The target is eukaryotic translation initiation factor 3 subunit K from leotiomyceta, possibly a single domain of it: MGAAYDFAPERPDHIQQILDGLDRYNPETTGVFQDYVMQQCESQTYDCYANLALLKLYVSRLATPSSTLLA

The starting binder is a nanobody (VHH): QWQLVESGGGLVQAGGSLRLSCTASGFPLSHYNMGWYRQTAGNEREWVAFISSRGNTVYADSVKGRFTISRDNAKNTVYLQMNSLKPEDTAVYYCATETFTGGVHRSWGQGTPVTVSS

Predicted starting complex, target first:
Amino acid sequence: MGAAYDFAPERPDHIQQILDGLDRYNPETTGVFQDYVMQQCESQTYDCYANLALLKLYVSRLATPSSTLLA
Amino acid sequence: QWQLVESGGGLVQAGGSLRLSCTASGFPLSHYNMGWYRQTAGNEREWVAFISSRGNTVYADSVKGRFTISRDNAKNTVYLQMNSLKPEDTAVYYCATETFTGGVHRSWGQGTPVTVSS
């Protein structure tokens, strides 16, 4: 599977919508992307583009104070 | 058998509210991601809201801020609270399970019709 992020034939609608907008940078979507990673593992599929979006959220959280997570 | 039954639809004026219910029988909803979808005549089914088995939610942009999905695992039920309804929300609403194998047991109920008059 190399860097084939444009090959995600089973990407759910809710994931596609997040990726198409600014919510991909919203730390509140981290749990949604984590749930999707679990789904990929269970179905033996890969969505590299979505998984990179999750990684960027982790990196952004470490570099930014957690003020958006006060709740 | 494994069934999903939608209820709570009806006729409502624009600006009004409805609460839809989706009750599962034959299987525990707590193990599944769930979604609400809607369909108008002659169109493909449109995704509306998602809730994961862990409780994380996502909404279609067209309903964000107006609709709330929730689950009550003790009642084996998923809800869609629809507020500030618009005529364009008129559709038959369906709930469905999402499985990790892309719908091996993706159950569609009969649907519950919602009509929003102006």
């Amino acid at each position: 599977m190399g860097a084939a992020y444009d090959f995600a034939p089973e990407r759910p609608d809710h994931i596609q919508q997040i990726l198409d907008g600014l919510d991909r940078y919203n730390p509140e979507t981290t749990g949604v992307f984590q749930d999707y990673v679990m789904q990929q593992c269970e179905s033996q599929t890969y969505d590299c583009y979505a998984n990179l979006a999750l990684l960027k959220l982790y990196v952004s959280r470490l570099a930014t104070p957690s003020s958006t997570l006060l709740a | 058998q494994w069934q999903l039954v939608e209820s709570g639809g009806g006729l409502v004026q624009a600006g009004g509210s409805l609460r839809l219910s989706c009750t599962a029988s034959g299987f525990p909803l707590s193990h599944y991601n769930m979604g609400w979808y809607r369909q108008t005549a002659g169109n493909e089914r449109e995704w509306v809201a998602f809730i994961s088995s862990r409780g994380n939610t996502v909404y279609a942009d067209s309903v964000k801020g107006r609709f709330t999905i929730s689950r009550d695992n003790a009642k084996n039920t998923v809800y869609l609270q629809m507020n500030s309804l618009k005529p364009e929300d008129t559709a038959v609403y369906y709930c469905a399970t999402e499985t990790f194998t892309g719908g091996v047991h993706r159950s569609w109920g009969q649907g519950t019709p919602v009509t929003v008059s102006s």

Residues are numbered sequentially along each chain, not by an antibody scheme. The site is largely helical, and the starting binder meets it with CDR2 and nearby framework residues. Binder Trp47, Phe50 and Val58 gather around target His14, with Val58 also reaching target Ile18 and Val32. Binder Ser52 and Asn56 hydrogen-bond to target Asp35, which forms a salt bridge with binder Arg54. The backbones of binder Tyr59 and Asp61 hydrogen-bond to target Gln17, and binder Lys64 pairs with target Asp23.

All structures and outcomes here come from computational prediction of the interface, not from measurement. Each mutant is made from the best design so far, the incumbent, and compared with it.

Introducing F50W into the binder increases its predicted affinity, and this mutant becomes the incumbent. Phe50 in CDR2 rests against target His14 alone, whereas the larger indole also reaches target Val32, which plausibly buries more nonpolar surface. Elsewhere, binder Arg54 gains a hydrogen bond to the backbone of target Gly31, and binder Phe100 meets target Gln39.

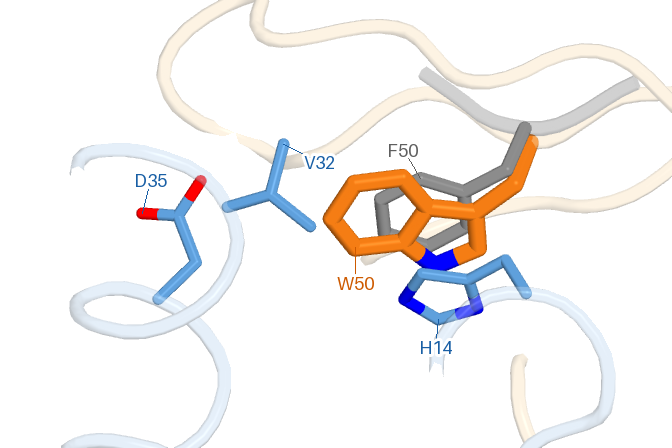
F50W beside target His14, Val32 and Asp35, with the old side chain in gray, the new one in orange and target residues in blue. Only one of the repeated predictions is pictured each time, with dashes for its possible hydrogen bonds; the text follows the consensus of the predictions, so the two can differ.

If S52Y is engineered into this binder, the target is expected to find it a far looser partner. The small Ser52 in CDR2 sits against target Asp35 and hydrogen-bonds to it. The mutant cannot be placed reliably on the target, so its contacts are unknown, but a phenol ring is probably too bulky for this spot.

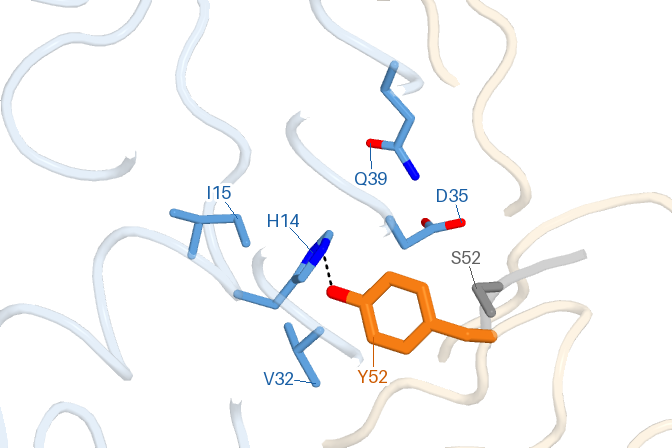
S52Y with target His14, Ile15, Val32, Asp35 and Gln39.

The N56V+F100S+T101E mutant's predicted affinity sinks far below the incumbent's. Before mutation, binder Asn56 contacts target Gly31 and hydrogen-bonds to Asp35, while in CDR3 Phe100 lies against target Pro12 and Gln39 and Thr101 has no stable partner. No dependable bound arrangement emerges afterward. Valine cannot make the side-chain hydrogen bond, serine removes a ring and glutamate adds negative charge near an acidic surface, but their effects cannot be separated.

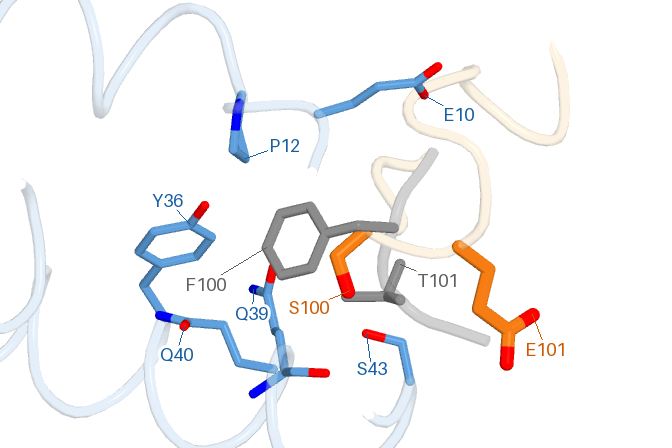
F100S+T101E with target Glu10, Pro12, Tyr36, Gln39, Gln40 and Ser43.

In the T101R mutant, the binder's modelled hold on the target is stronger, and the mutation is carried forward. Neither threonine nor arginine makes a persistent target contact here, and binder Phe100 loses its contact with target Gln39, so the contacts do not explain the gain. Longer-range attraction between arginine and the acidic target is one possibility.

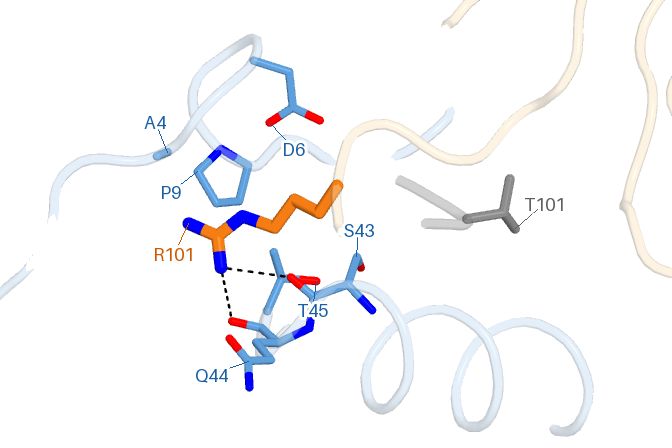
T101R, with the old binder laid onto the new pose, near target Asp6, Pro9, Ser43, Gln44 and Thr45.

W50F seems to diminish predicted affinity, so the binder keeps Trp50. In the incumbent the indole spans target His14, Val32 and Asp35, while the restored phenylalanine covers only His14. The reversion supports the idea that the larger ring's reach is useful.

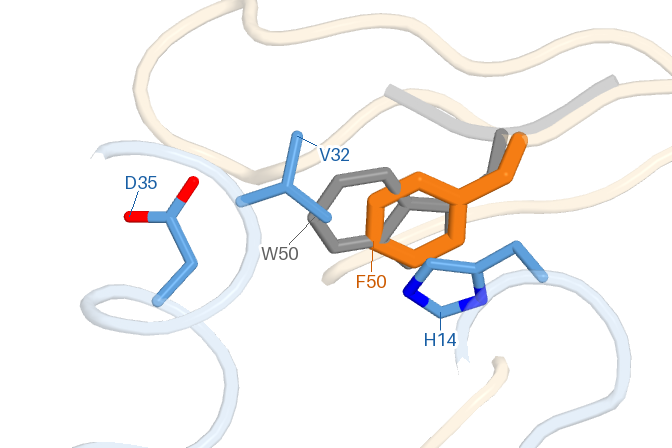
W50F with target His14, Val32 and Asp35.

Introducing F100Y leaves computed affinity about unchanged, and the incumbent stands. Binder Phe100 has no consistent contact at this stage, whereas Tyr100 settles against target Ser43 and forms a backbone-to-backbone hydrogen bond with it. These new contacts bring no clear benefit, perhaps because they only repay the cost of displacing water and ordering the loop.

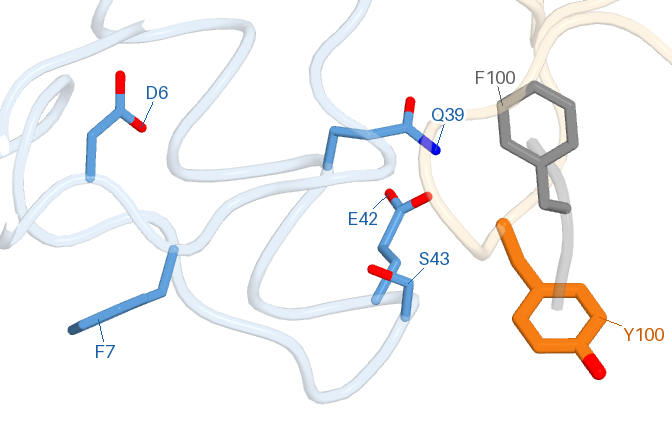
F100Y with target Asp6, Phe7, Gln39, Glu42 and Ser43.

If M34N+T57I+F100Y is engineered into the binder, the target is predicted to find it a tighter partner, and all three mutations enter the incumbent. Binder Tyr100 again makes the backbone hydrogen bond with target Ser43, and now lies across Gln39, Glu42 and Ser43. Position 34 in CDR1 has no stable target contact before or after. In CDR2, Ile57 gives up the marginal contact that Thr57 has with target Val32, and Trp50 also loses Val32. Since F100Y alone is neutral, one or both companions probably contribute, possibly by changing how the loops sit.

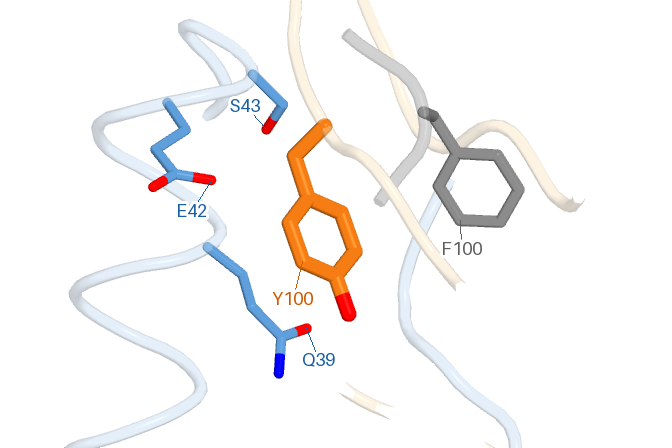
F100Y, with the old binder laid onto the new pose, beside target Gln39, Glu42 and Ser43.

The N56K+G102L+G103Y mutant's computed affinity falls far below the incumbent's, and its placement on the target is uncertain. Binder Asn56 normally hydrogen-bonds to both target Asp35 and the backbone of Gly31, a geometry that a long lysine is unlikely to reproduce despite its complementary charge. The CDR3 glycines only graze the target, Gly102 at Glu42 and Ser43, and Gly103 at Glu10 and Ser43. Large replacements could crowd or stiffen that loop, but no single mutation can be blamed.

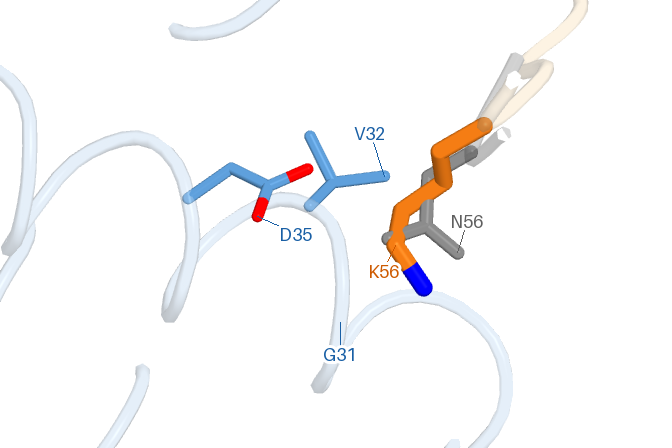
N56K with target Gly31, Val32 and Asp35.

With W50F made in the current incumbent, the binder's predicted hold on the target is weaker. Trp50 contacts target His14 and Asp35, and Phe50 retains only His14. Binder Asn56 also loses its hydrogen bond to target Gly31, and a new backbone hydrogen bond from binder Val104 to target Glu10 apparently does not compensate. Tryptophan is preferred even without a contact to target Val32, so that contact is unlikely to be its whole advantage.

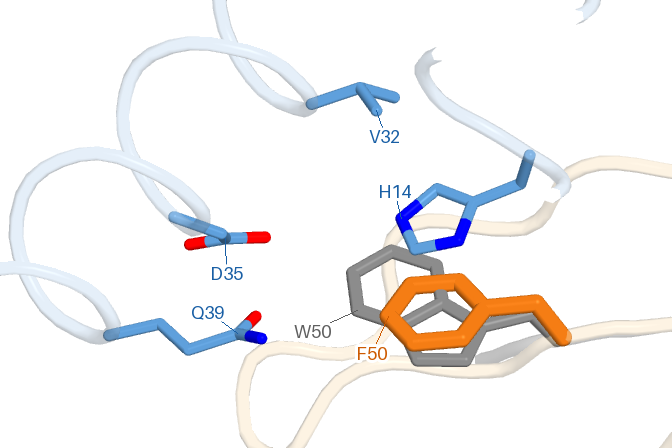
W50F with target His14, Val32, Asp35 and Gln39.

G103I appears to reduce modelled affinity. Like the glycine it replaces, isoleucine merely brushes target Glu10 and Ser43, while binder Tyr100 loses its backbone hydrogen bond with Ser43. A branched residue may restrict the CDR3 conformation that supports this bond without adding useful packing.

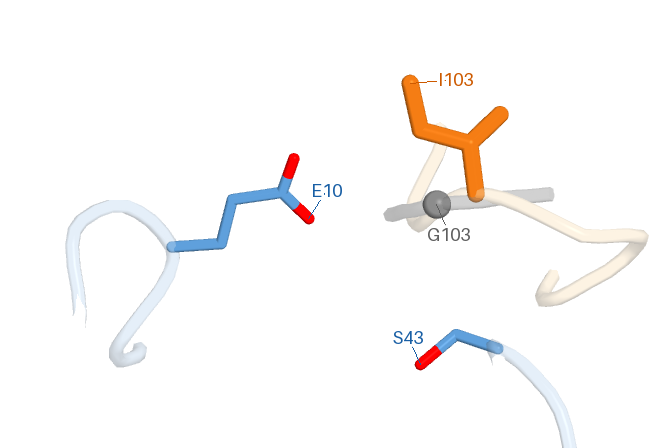
G103I with target Glu10 and Ser43.

Introducing Y100K decreases the binder's predicted affinity. Tyrosine's packing across target Gln39, Glu42 and Ser43 disappears along with the backbone hydrogen bond, leaving lysine in only glancing contact with Glu42. Binder Trp50 regains target Val32, to no net benefit. A broad ring seems to suit this patch better than a flexible positive side chain, even with a glutamate nearby.

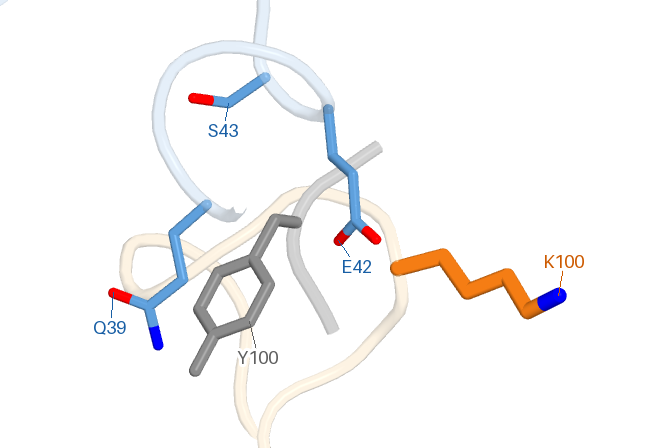
Y100K with target Gln39, Glu42 and Ser43.

If S52T is built into the binder, the target is expected to find it a much looser partner. Thr52 preserves both the hydrogen bond and the packing with target Asp35, but binder Trp50 loses its contact with that aspartate. The added methyl group may disturb a closely fitted cluster, although the contact change is small for so large a penalty.

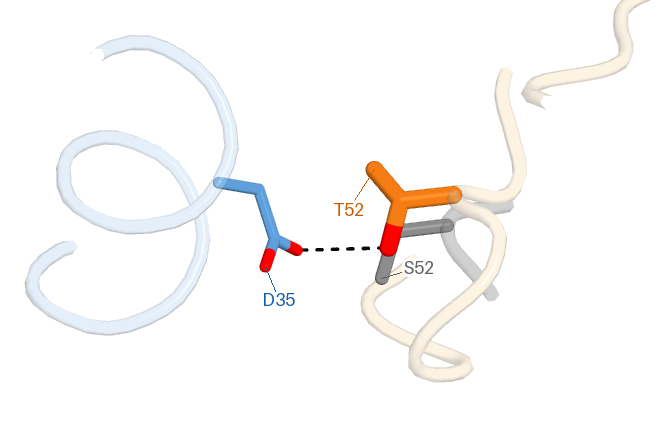
S52T with target Asp35.

The V58L mutant's modelled affinity drops far below the incumbent's. Leucine at this CDR2 position meets the same target residues as valine, namely His14, Ile18 and Val32, so the contacts do not account for the loss. The longer, differently branched side chain may fit this hydrophobic patch less well.

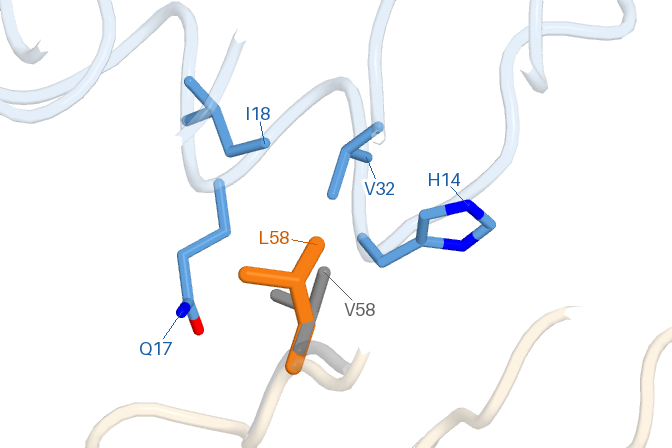
V58L with target His14, Gln17, Ile18 and Val32.

In the R54Q+R101D+G103Q mutant, the binder's computed hold on the target is far weaker. Arg54 forms a salt bridge with target Asp35 and a hydrogen bond with Gln34, whereas Gln54 simply rests against Asp35. Binder positions 101 and 103 make only faint contacts before and after. Binder Trp50 and Ser52 lose their packing with target Asp35, and binder Tyr100 trades target Glu42 for Pro12, Tyr36 and a hydrogen bond to the Glu10 backbone. Removing two arginines and adding an aspartate probably disfavors this acidic surface, though the individual effects are unresolved.

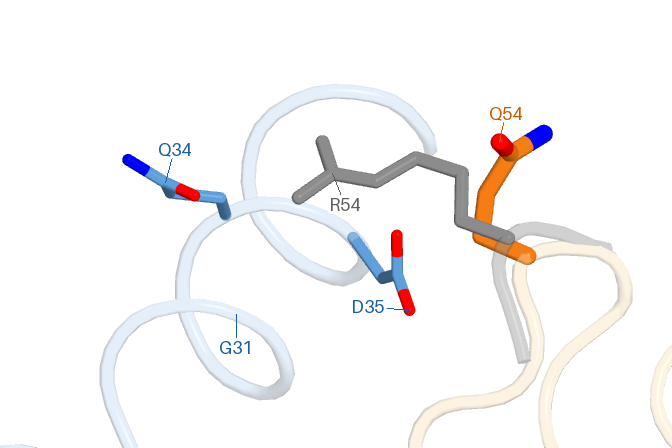
R54Q with target Gly31, Gln34 and Asp35.

V58F seems to diminish predicted affinity sharply. The ring keeps target Ile18 and reaches Asp23, but loses His14 and Val32, suggesting that it cannot sit where valine does. Binder Trp50 recovers target Val32, while binder Asp61 comes close to target Asp23, a potentially repulsive pairing.

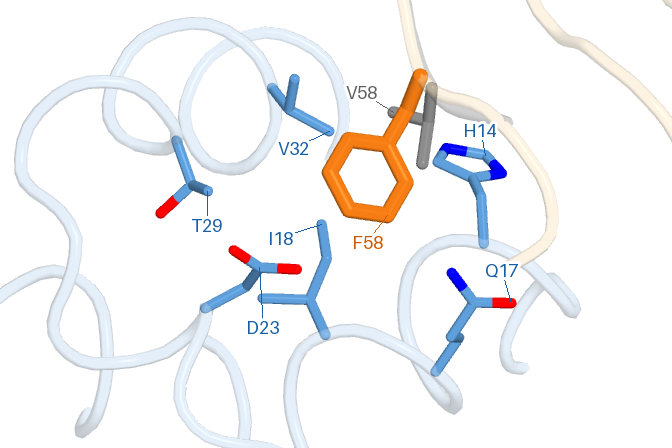
V58F with target His14, Gln17, Ile18, Asp23, Thr29 and Val32.

Introducing N56Y greatly decreases computed affinity. Tyrosine lies against target Gly31, Val32 and Asp35 but makes neither of asparagine's hydrogen bonds, to the Gly31 backbone and to Asp35. Binder Trp50 and Ser52 also lose their packing with Asp35. Aromatic bulk appears to be a poor substitute for a compact, well-placed amide.

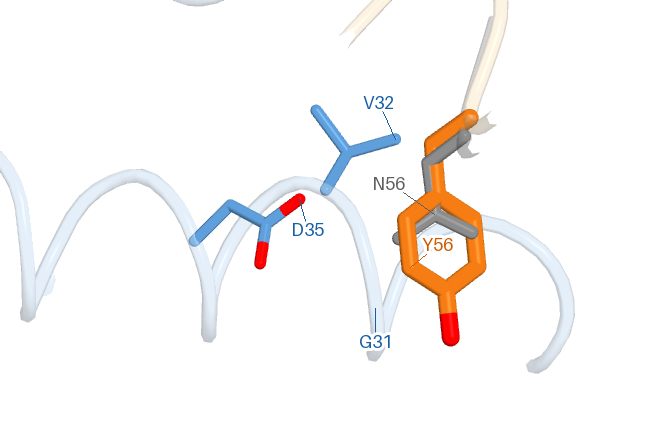
N56Y with target Gly31, Val32 and Asp35.

The best design overall is M34N+F50W+T57I+F100Y+T101R, which is predicted to bind far better than the starting nanobody, with moderate confidence in its modelled interface. Its sequence is: QWQLVESGGGLVQAGGSLRLSCTASGFPLSHYNNGWYRQTAGNEREWVAWISSRGNIVYADSVKGRFTISRDNAKNTVYLQMNSLKPEDTAVYYCATETYRGGVHRSWGQGTPVTVSS

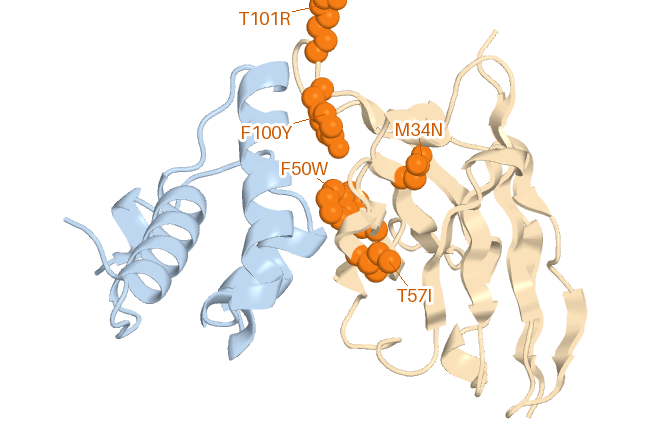
The whole final complex, with the target in pale blue, the binder in pale orange and side chains that differ from the start as orange spheres.

The predictions favor a binder that surrounds target Asp35 with closely fitted polar groups: a small serine at 52, asparagine at 56 and arginine at 54, although the last is varied only in combination. Around target His14 they favor tryptophan over phenylalanine at binder position 50, and a compact valine at 58 that also meets target Ile18 and Val32. Binder Trp47, Tyr59, Asp61 and Lys64 contact the target in both the starting and final designs, but their preferences are untested.

In CDR3, the predictions favor arginine over threonine at 101, glycine over isoleucine at 103, and an aromatic residue at 100, where tyrosine accompanies a gain only alongside M34N+T57I. They disfavor extra bulk at binder positions 52 and 58, even from serine to threonine or valine to leucine. They also argue against giving up the hydrogen bonds of Asn56, replacing the ring at 100 with lysine and, more tentatively, adding negative charge opposite this acidic target.